Scientist: A lone tryptophan stands out in the mostly helical site on our target, a globin family profile domain-containing protein from a viral metagenome.

The target sequence is MSETDILIEFKTSLINFFDELIDQFPNEGDLIVIRIFLKDQIPIKDIMDIFLLKINKDDQHLKKMVKERNESFFLDHNIFDSLGRDRINHFKKIWRSGNLDQEDKLVIWKWVDLFIHISDKYVKAKNP

The starting nanobody, numbered sequentially, is EVQLVESGGGLVQAGGSLRLSCVASGITIRFSEMAWYRQPPGNERDWVATIGSNLYYYADSVKGRFTVSRDNAKNTLYLQMNSLEPEDTATYYCWDGMDIIWGQGTLVTVSS

Backbone model:
């Protein structure tokens, strides 16, 4: 798979994730703004590069915390910091709101697993 | 446990059509993202198409010829392949992004 195809996969998966959140929280305008931003306004390579920087920092500490499903670390060290501080705080609010049950949170963790998986494919394609 | 089983592959003449199916079983969480990939003989697995809740994405090489769809009542993902070309010859794999798993594949051979 080419690097370009993997970046398209990453972009597609991010947009699909935010579409799922928008379906669950249709009145959260910040989710819609993020979705437009990802689709139309930022090069997906820049998002991938920042994502890789975050998951590989401190001997892959964030990646280990995601594997353990460590909510408090994940919410405080959000891998989506590049999308803006206000949007991160809004995600924390959604997570803590009580409107997400445990099945919903498991689905979100599975999305994060998928993003890490795609990023690993990207690194492998760059360094064959 | 989640399992994906593809079917509908076979031999077809160039310009012809095939419809692939992927039946999912053992799903404990709703489908959110699924995809089709293909592996040409002696080559790496390539992305073909992705379906999410609201969006459909296609590789440039199949745009306008292939259509991905889903029947949630049957837990089935489809790939409609039209105007097939010899370079479409490959083993086609179903992919479930939520469980990060592959099907076993179905072979499509397009002869000239």
């Amino acid at each position: 798979m080419s690097e370009t195809d993997i970046l398209i996969e990453f972009k597609t998966s991010l947009i699909n994730f935010f579409d799922e959140l928008i379906d669950q929280f249709p009145n959260e305008g910040d989710l819609i703004v993020i979705r437009i931003f990802l689709k139309d306004q930022i090069p997906i390579k820049d998002i991938m590069d920042i994502f890789l920087l975050k998951i590989n920092k401190d001997d892959q500490h964030l990646k280990k915390m995601v594997k353990e499903r460590n909510e408090s670390f994940f919410l405080d060290h959000n891998i989506f910091d590049s999308l803006g501080r206000d949007r991160i705080n809004h995600f924390k609010k959604i997570w803590r709101s009580g409107n997400l049950d445990q099945e919903d949170k498991l689905v979100i963790w599975k999305w994060v697993d998928l993003f890490i998986h795609i990023s690993d494919k990207y690194v492998k394609a760059k360094n064959p | 446990e989640v399992q994906l089983v593809e079917s509908g592959g076979g031999l077809v003449q160039a310009g012809g059509s095939l419809r692939l199916s992927c039946v999912a079983s053992g799903i404990t969480i709703r489908f959110s993202e699924m995809a089709w990939y293909r592996q040409p003989p002696g080559n790496e697995r390539d992305w073909v198409a992705t379906i999410g809740s609201n969006l459909y994405y296609y590789a440039d090489s199949v745009k306008g010829r292939f259509t991905v769809s889903r029947d949630n009542a049957k837990n089935t993902l489809y790939l409609q392949m039209n105007s097939l070309e010899p370079e479409d010859t490959a083993t086609y794999y179903c992919w479930d992004g939520m469980d990060i798993i592959w099907g076993q594949g179905t072979l499509v051979t397009v002869s000239s």

What are we judging mutations by?

Colleague: Every structure and every effect on binding here is inferred from a computed model of the complex, with nothing measured. Mutations are in the nanobody, and each mutant is compared with the parent sequence, the best so far.

Scientist: What's the predicted effect of Ile100Lys on binding?

Colleague: Negative, strongly. Ile100 in CDR3 rests against the target's Asp113 and His117, and the mutant has no reliable placement. Despite the nearby acid, this spot seems to prefer a nonpolar side chain.

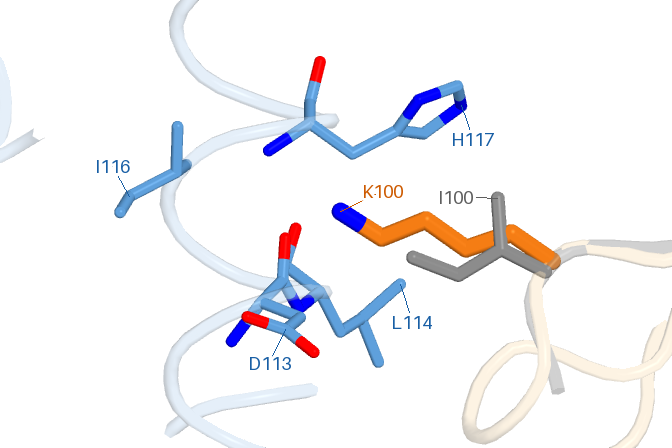
Ile100Lys, overlaid on the parent's pose near target Asp113 and His117, with the old side chain gray, the new orange and target residues blue. Dashes in these pictures mark polar contacts in a single prediction; the text follows the consensus of the predictions, so the two can differ.

Scientist: Categorise Arg30Ile/Leu55Ile/Tyr57Lys: is it expected to enhance affinity, reduce it or neither?

Colleague: Reduce it sharply. In the parent, Arg30 in CDR1 lies by the target's Glu20, while in CDR2 Leu55 brushes its Ile15 and Asn16 and Tyr57 covers its Thr12. The mutant finds no convincing pose, and no single mutation can be blamed.

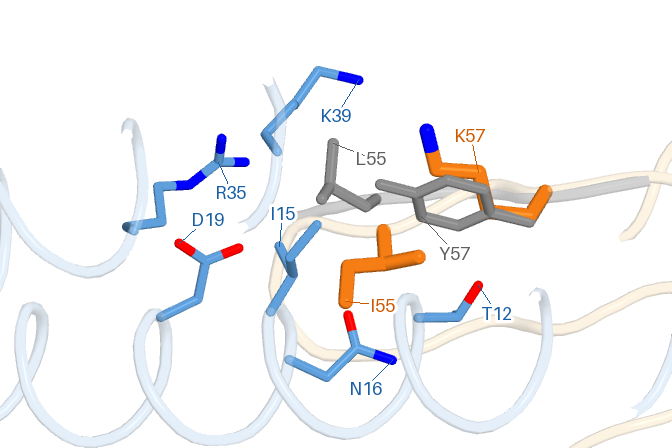
Leu55Ile and Tyr57Lys, overlaid on the parent's pose near target Thr12, Ile15 and Asn16.

Scientist: Is Gly97Val predicted to bind worse?

Colleague: Yes, much worse. Gly97 in CDR3 just grazes the target's Leu114, and with valine the docking becomes uncertain. A branched side chain may lack room, or distort the loop.

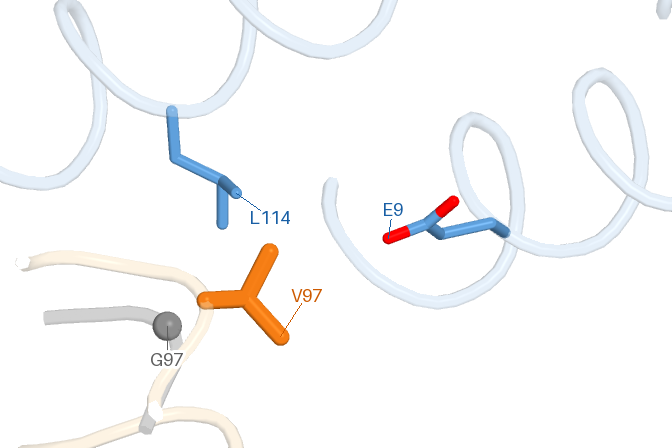
Gly97Val beside target Glu9 and Leu114.

Scientist: What's the modelled effect of Ser32Arg?

Colleague: Very negative. Ser32 in CDR1 sits against that tryptophan, the target's Trp111. Arginine leaves no dependable pose, perhaps because it is too long for so close an approach.

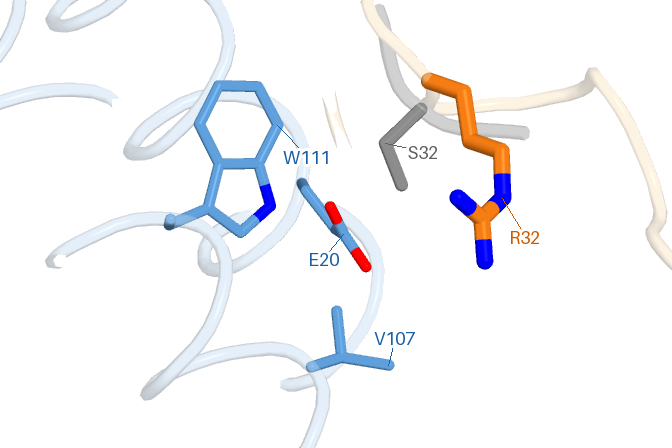
Ser32Arg near target Glu20, Val107 and Trp111.

Scientist: How would you categorise Asn54Asp/Gly97Phe/Ile100Leu?

Colleague: Strongly affinity-reducing in the prediction, with no settled complex. Asn54 in CDR2 ordinarily skirts the target's Asp19 and Asp23, and the other two positions face its Leu114 and His117. Crowding at 97 would fit the valine result, but that mutation isn't isolated here.

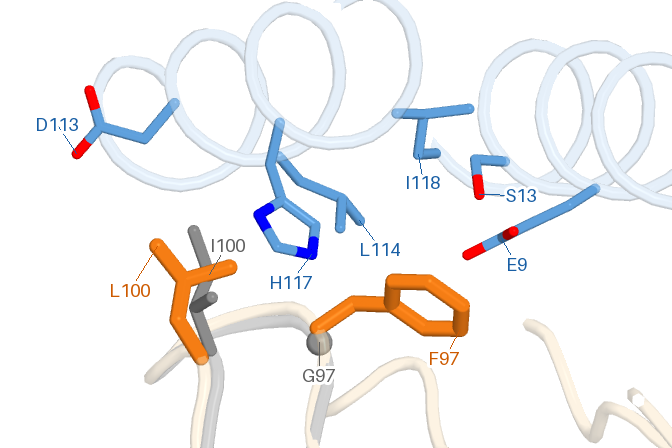
Gly97Phe and Ile100Leu, overlaid on the parent's pose near target Leu114 and His117.

Scientist: Should we expect Glu33Asn/Leu55Asn/Ile100Phe to bind worse?

Colleague: No, better, so it becomes the parent sequence. Asn33 in CDR1 keeps glutamate's hydrogen bonds to the target's Ser13 and Asn16, stays against Trp111 and now meets Leu114. Phe100 also adds Leu114 to isoleucine's contacts, while Asn55 touches the target only lightly. In the framework, Tyr37 gains a hydrogen bond to the target's Lys121, and Asp46 one to its Met1 backbone. Better coverage of Leu114 may help, but the credit can't be divided.

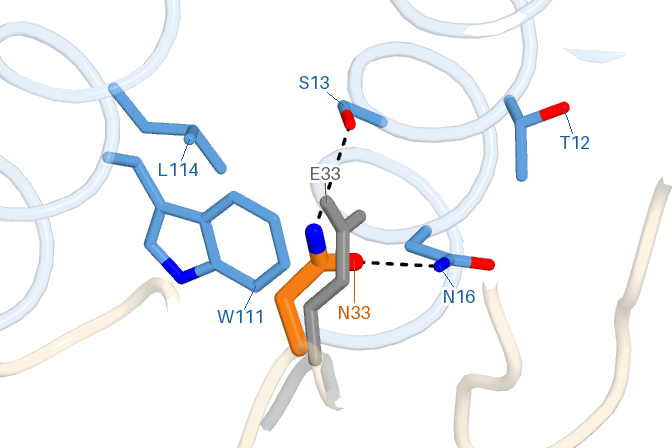
Glu33Asn among target Ser13, Asn16, Trp111 and Leu114.

Scientist: What does Phe100Thr do to predicted binding?

Colleague: It weakens it greatly. The ring spans the target's Asp113, Leu114 and His117, and with threonine no pose is trustworthy. As with lysine, the likely problem is lost hydrophobic packing.

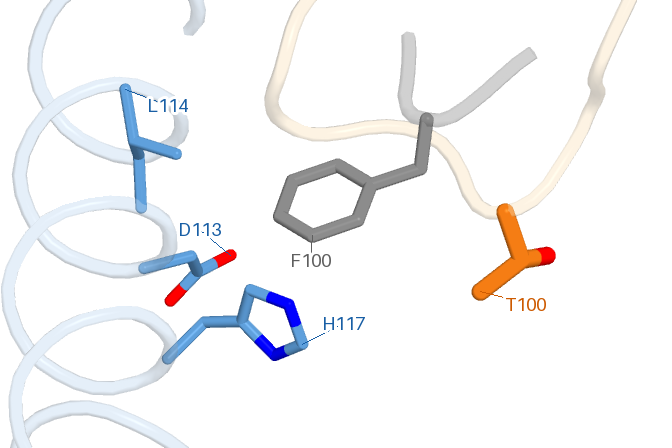
Phe100Thr facing target Asp113, Leu114 and His117.

Scientist: Which category does Gly52Ser fall in?

Colleague: Affinity-reducing, by a wide computed margin. Gly52 in CDR2 makes glancing contact with the target's Asn16, and the mutant can't be placed with confidence. Even serine may be too big, or the backbone may need glycine's flexibility.

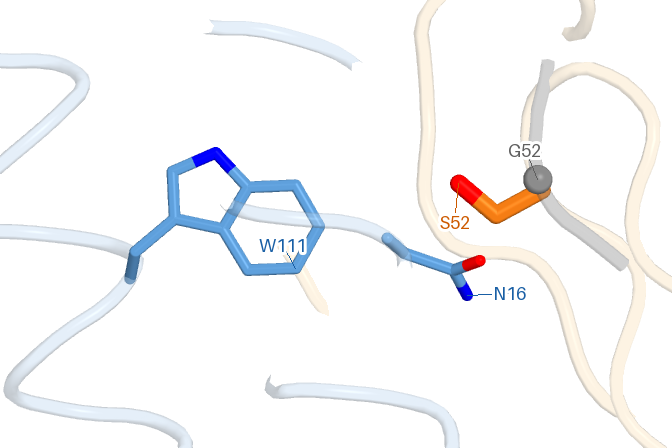
Gly52Ser near target Asn16 and Trp111.

Scientist: Does Asn33Met look like a weaker binder?

Colleague: Yes, far weaker in the model, with no clear docking. Methionine might suit the target's Trp111 and Leu114, but it cannot replace the hydrogen bonds to Ser13 and Asn16. Glutamate and asparagine both make those, which suggests polarity matters here.

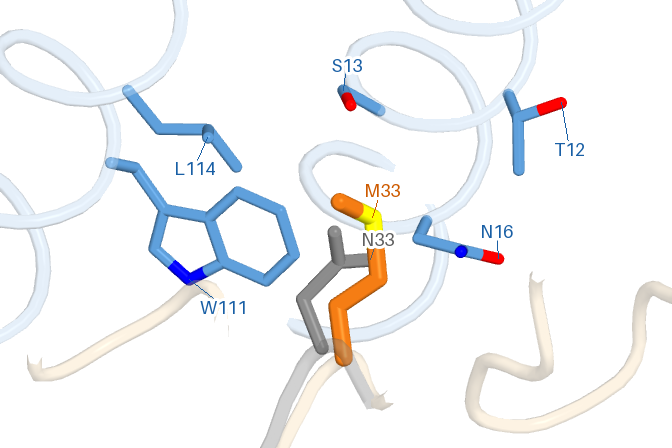
Asn33Met among target Ser13, Asn16, Trp111 and Leu114.

Scientist: And the predicted effect of Ser53Arg?

Colleague: Positive, and this is the new parent sequence. Ser53 in CDR2 hydrogen-bonds to the target's Glu20, whereas arginine lies along both Glu20 and Asp23 and forms salt bridges with them. A long, positive side chain plausibly suits this acidic patch. The binder's Asn55 also gains hydrogen bonds to the target's Asn16 and Thr12 backbone, although Arg30 gives up a salt bridge to Glu20 and Trp47 leaves Met1.

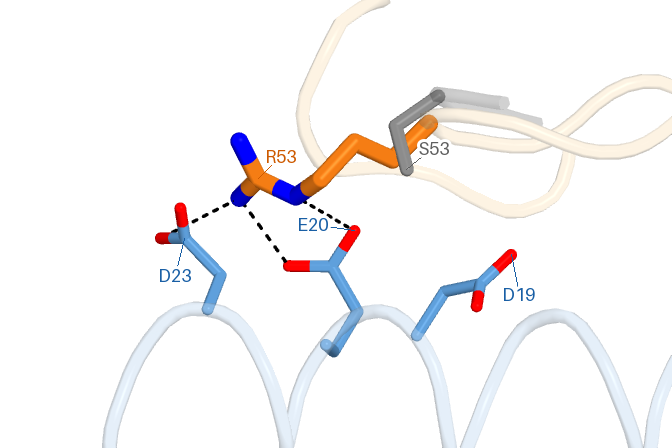
Ser53Arg beside target Asp19, Glu20 and Asp23.

Scientist: Categorise Arg30Leu/Tyr58Phe/Trp95Tyr for me.

Colleague: Heavily affinity-reducing, as modelled. Trp95 in CDR3 lies on the target's Leu114 and His117, but the smaller tyrosine only skims His117. Leu30 stays marginally by Glu20, and Phe58 in CDR2 loses tyrosine's faint contact with the target's Ile8. The binder's Asn55 trades Thr12, Ile15 and Asn16 for hydrogen bonds to Asp19 and Arg35. Losing the large ring is a plausible cause, though not separable from the rest.

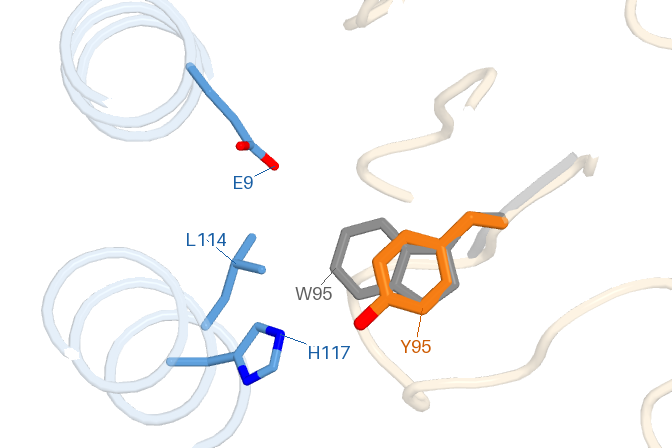
Trp95Tyr near target Glu9, Leu114 and His117.

Scientist: Is Thr50Asn expected to bind worse?

Colleague: Yes, worse. Position 50 in CDR2 swaps packing against the target's Thr12 for a hydrogen bond to it, and the nanobody shifts. New contacts appear, including a salt bridge from its Glu44 to the target's Lys124, but Asn33 loses Ser13, Asn16 and Leu114. The gains apparently don't repay that loss.

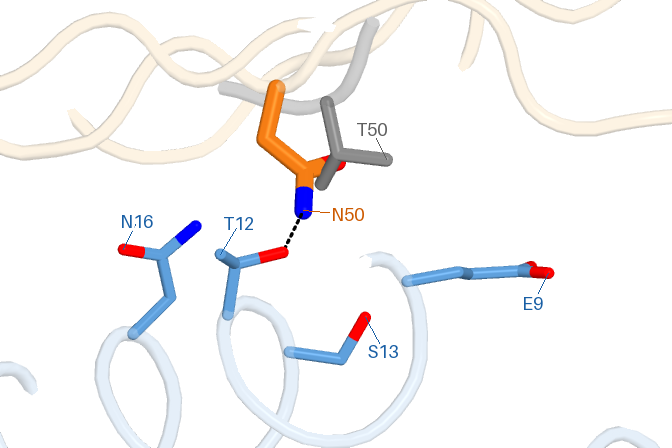
Thr50Asn near target Glu9, Thr12, Ser13 and Asn16.

Scientist: What's the computed effect of Tyr56Ser?

Colleague: Negative. Tyr56 in CDR2 hardly reaches the target's Thr12, and serine makes no lasting contact. Yet the binder's Thr50 and Asn55 also lose their hold on Thr12, and Asn33 its bond to Ser13, so the ring may be bracing the loop.

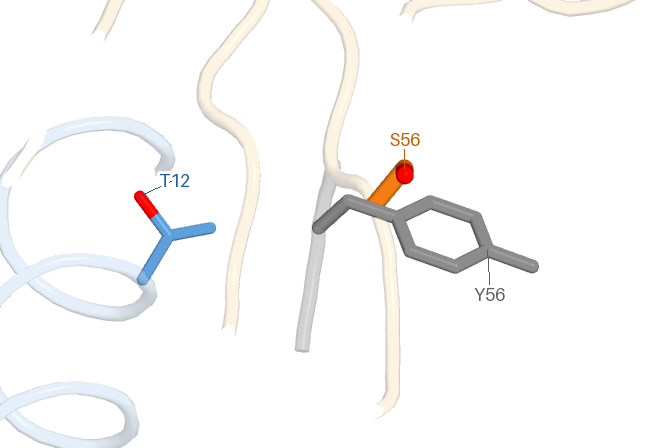
Tyr56Ser beside target Thr12.

Scientist: Where would you class Asn55Gln/Tyr58Phe/Asp99Tyr?

Colleague: As severely affinity-reducing, by prediction, and without a credible pose. Glutamine lengthens a side chain fitted against the target's Thr12, Ile15 and Asn16. Position 58 loses its hydroxyl, and replacing Asp99 in CDR3 removes a salt bridge to the target's Lys110. Any of these could contribute.

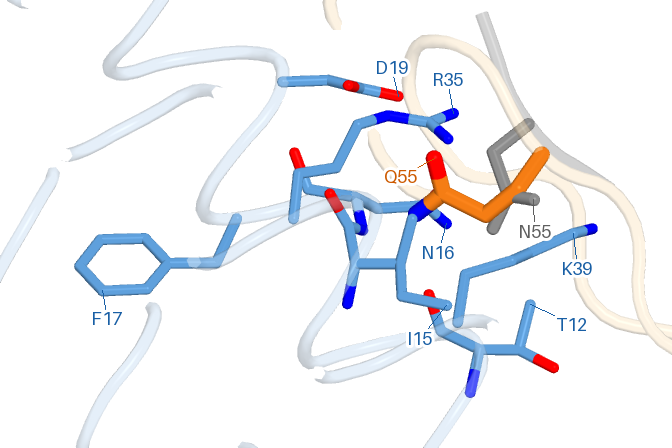
Asn55Gln, overlaid on the parent's pose near target Thr12, Ile15 and Asn16.

Scientist: Is Tyr57Gly going to bind worse, according to the model?

Colleague: No, better, and it takes over as the parent sequence. Tyrosine leans on the target's Ile8 and Thr12, while glycine scarcely meets Thr12. The binder's Asn33 gains packing against Ser13, but the contacts don't really explain the improvement. Perhaps removing the ring lets CDR2 settle more comfortably.

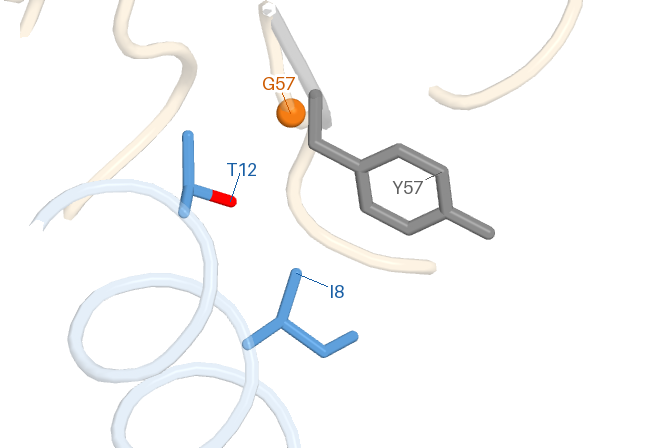
Tyr57Gly near target Ile8 and Thr12.

Scientist: The predicted effect of Asn54Asp?

Colleague: Neutral, so the parent sequence stays. Asn54 lies at the fringe, by the target's Asp19 and Arg35. Aspartate puts a like charge near Asp19, with little apparent cost, and the framework's Trp47 regains Met1. That hints that the earlier mutant containing Asn54Asp suffered from its CDR3 mutations, though its parent was different.

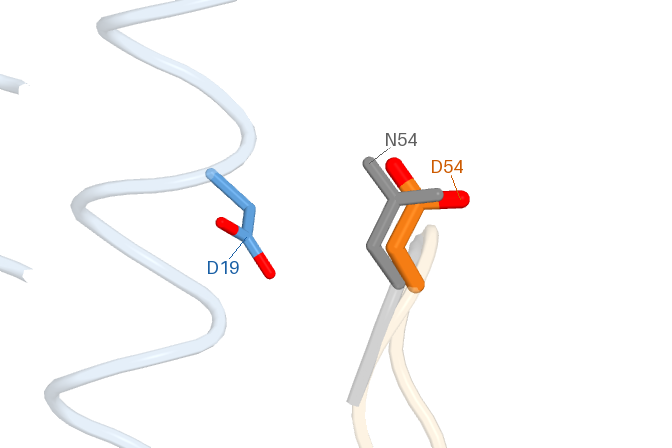
Asn54Asp beside target Asp19.

Scientist: Which design comes out best overall?

Colleague: The one carrying Glu33Asn/Ser53Arg/Leu55Asn/Tyr57Gly/Ile100Phe. It is predicted to bind far better than the start, with a confidently modelled interface.

Its sequence is EVQLVESGGGLVQAGGSLRLSCVASGITIRFSNMAWYRQPPGNERDWVATIGRNNYGYADSVKGRFTVSRDNAKNTLYLQMNSLEPEDTATYYCWDGMDFIWGQGTLVTVSS

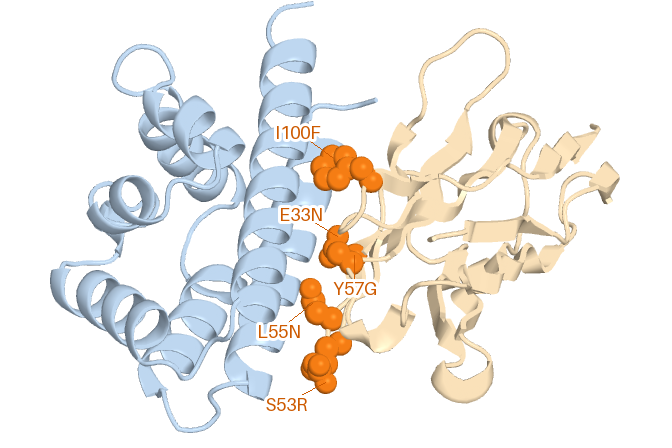
The whole final complex, with the target pale blue, the binder pale orange and side chains that differ from the start as orange spheres.

Scientist: So what does this target want from a binder?

Colleague: The predictions favor hydrophobic cover for its Trp111, Leu114 and His117, supplied by the binder's Trp95, Met98 and Phe100, with Asp99 pairing with Lys110 alongside. They favor a hydrogen-bonding side chain at binder position 33 for the target's Ser13 and Asn16, and arginine at 53 for its Glu20 and Asp23. Around the target's Thr12, the preferred arrangement has the binder's Thr50 and Asn55 in contact, Tyr56 retained and glycine at 57. The framework contributes too, with Tyr37 bonding to the target's Glu9 and Lys121, and Trp47 resting on its Asp5, Ile8 and Glu9.

On the binder, the predictions argue against enlarging Gly52 or Gly97, putting arginine at 32 or methionine at 33, and placing a charged or small polar side chain at 100. They also disfavor a new hydrogen bond at 50 that comes at the price of Asn33's contacts.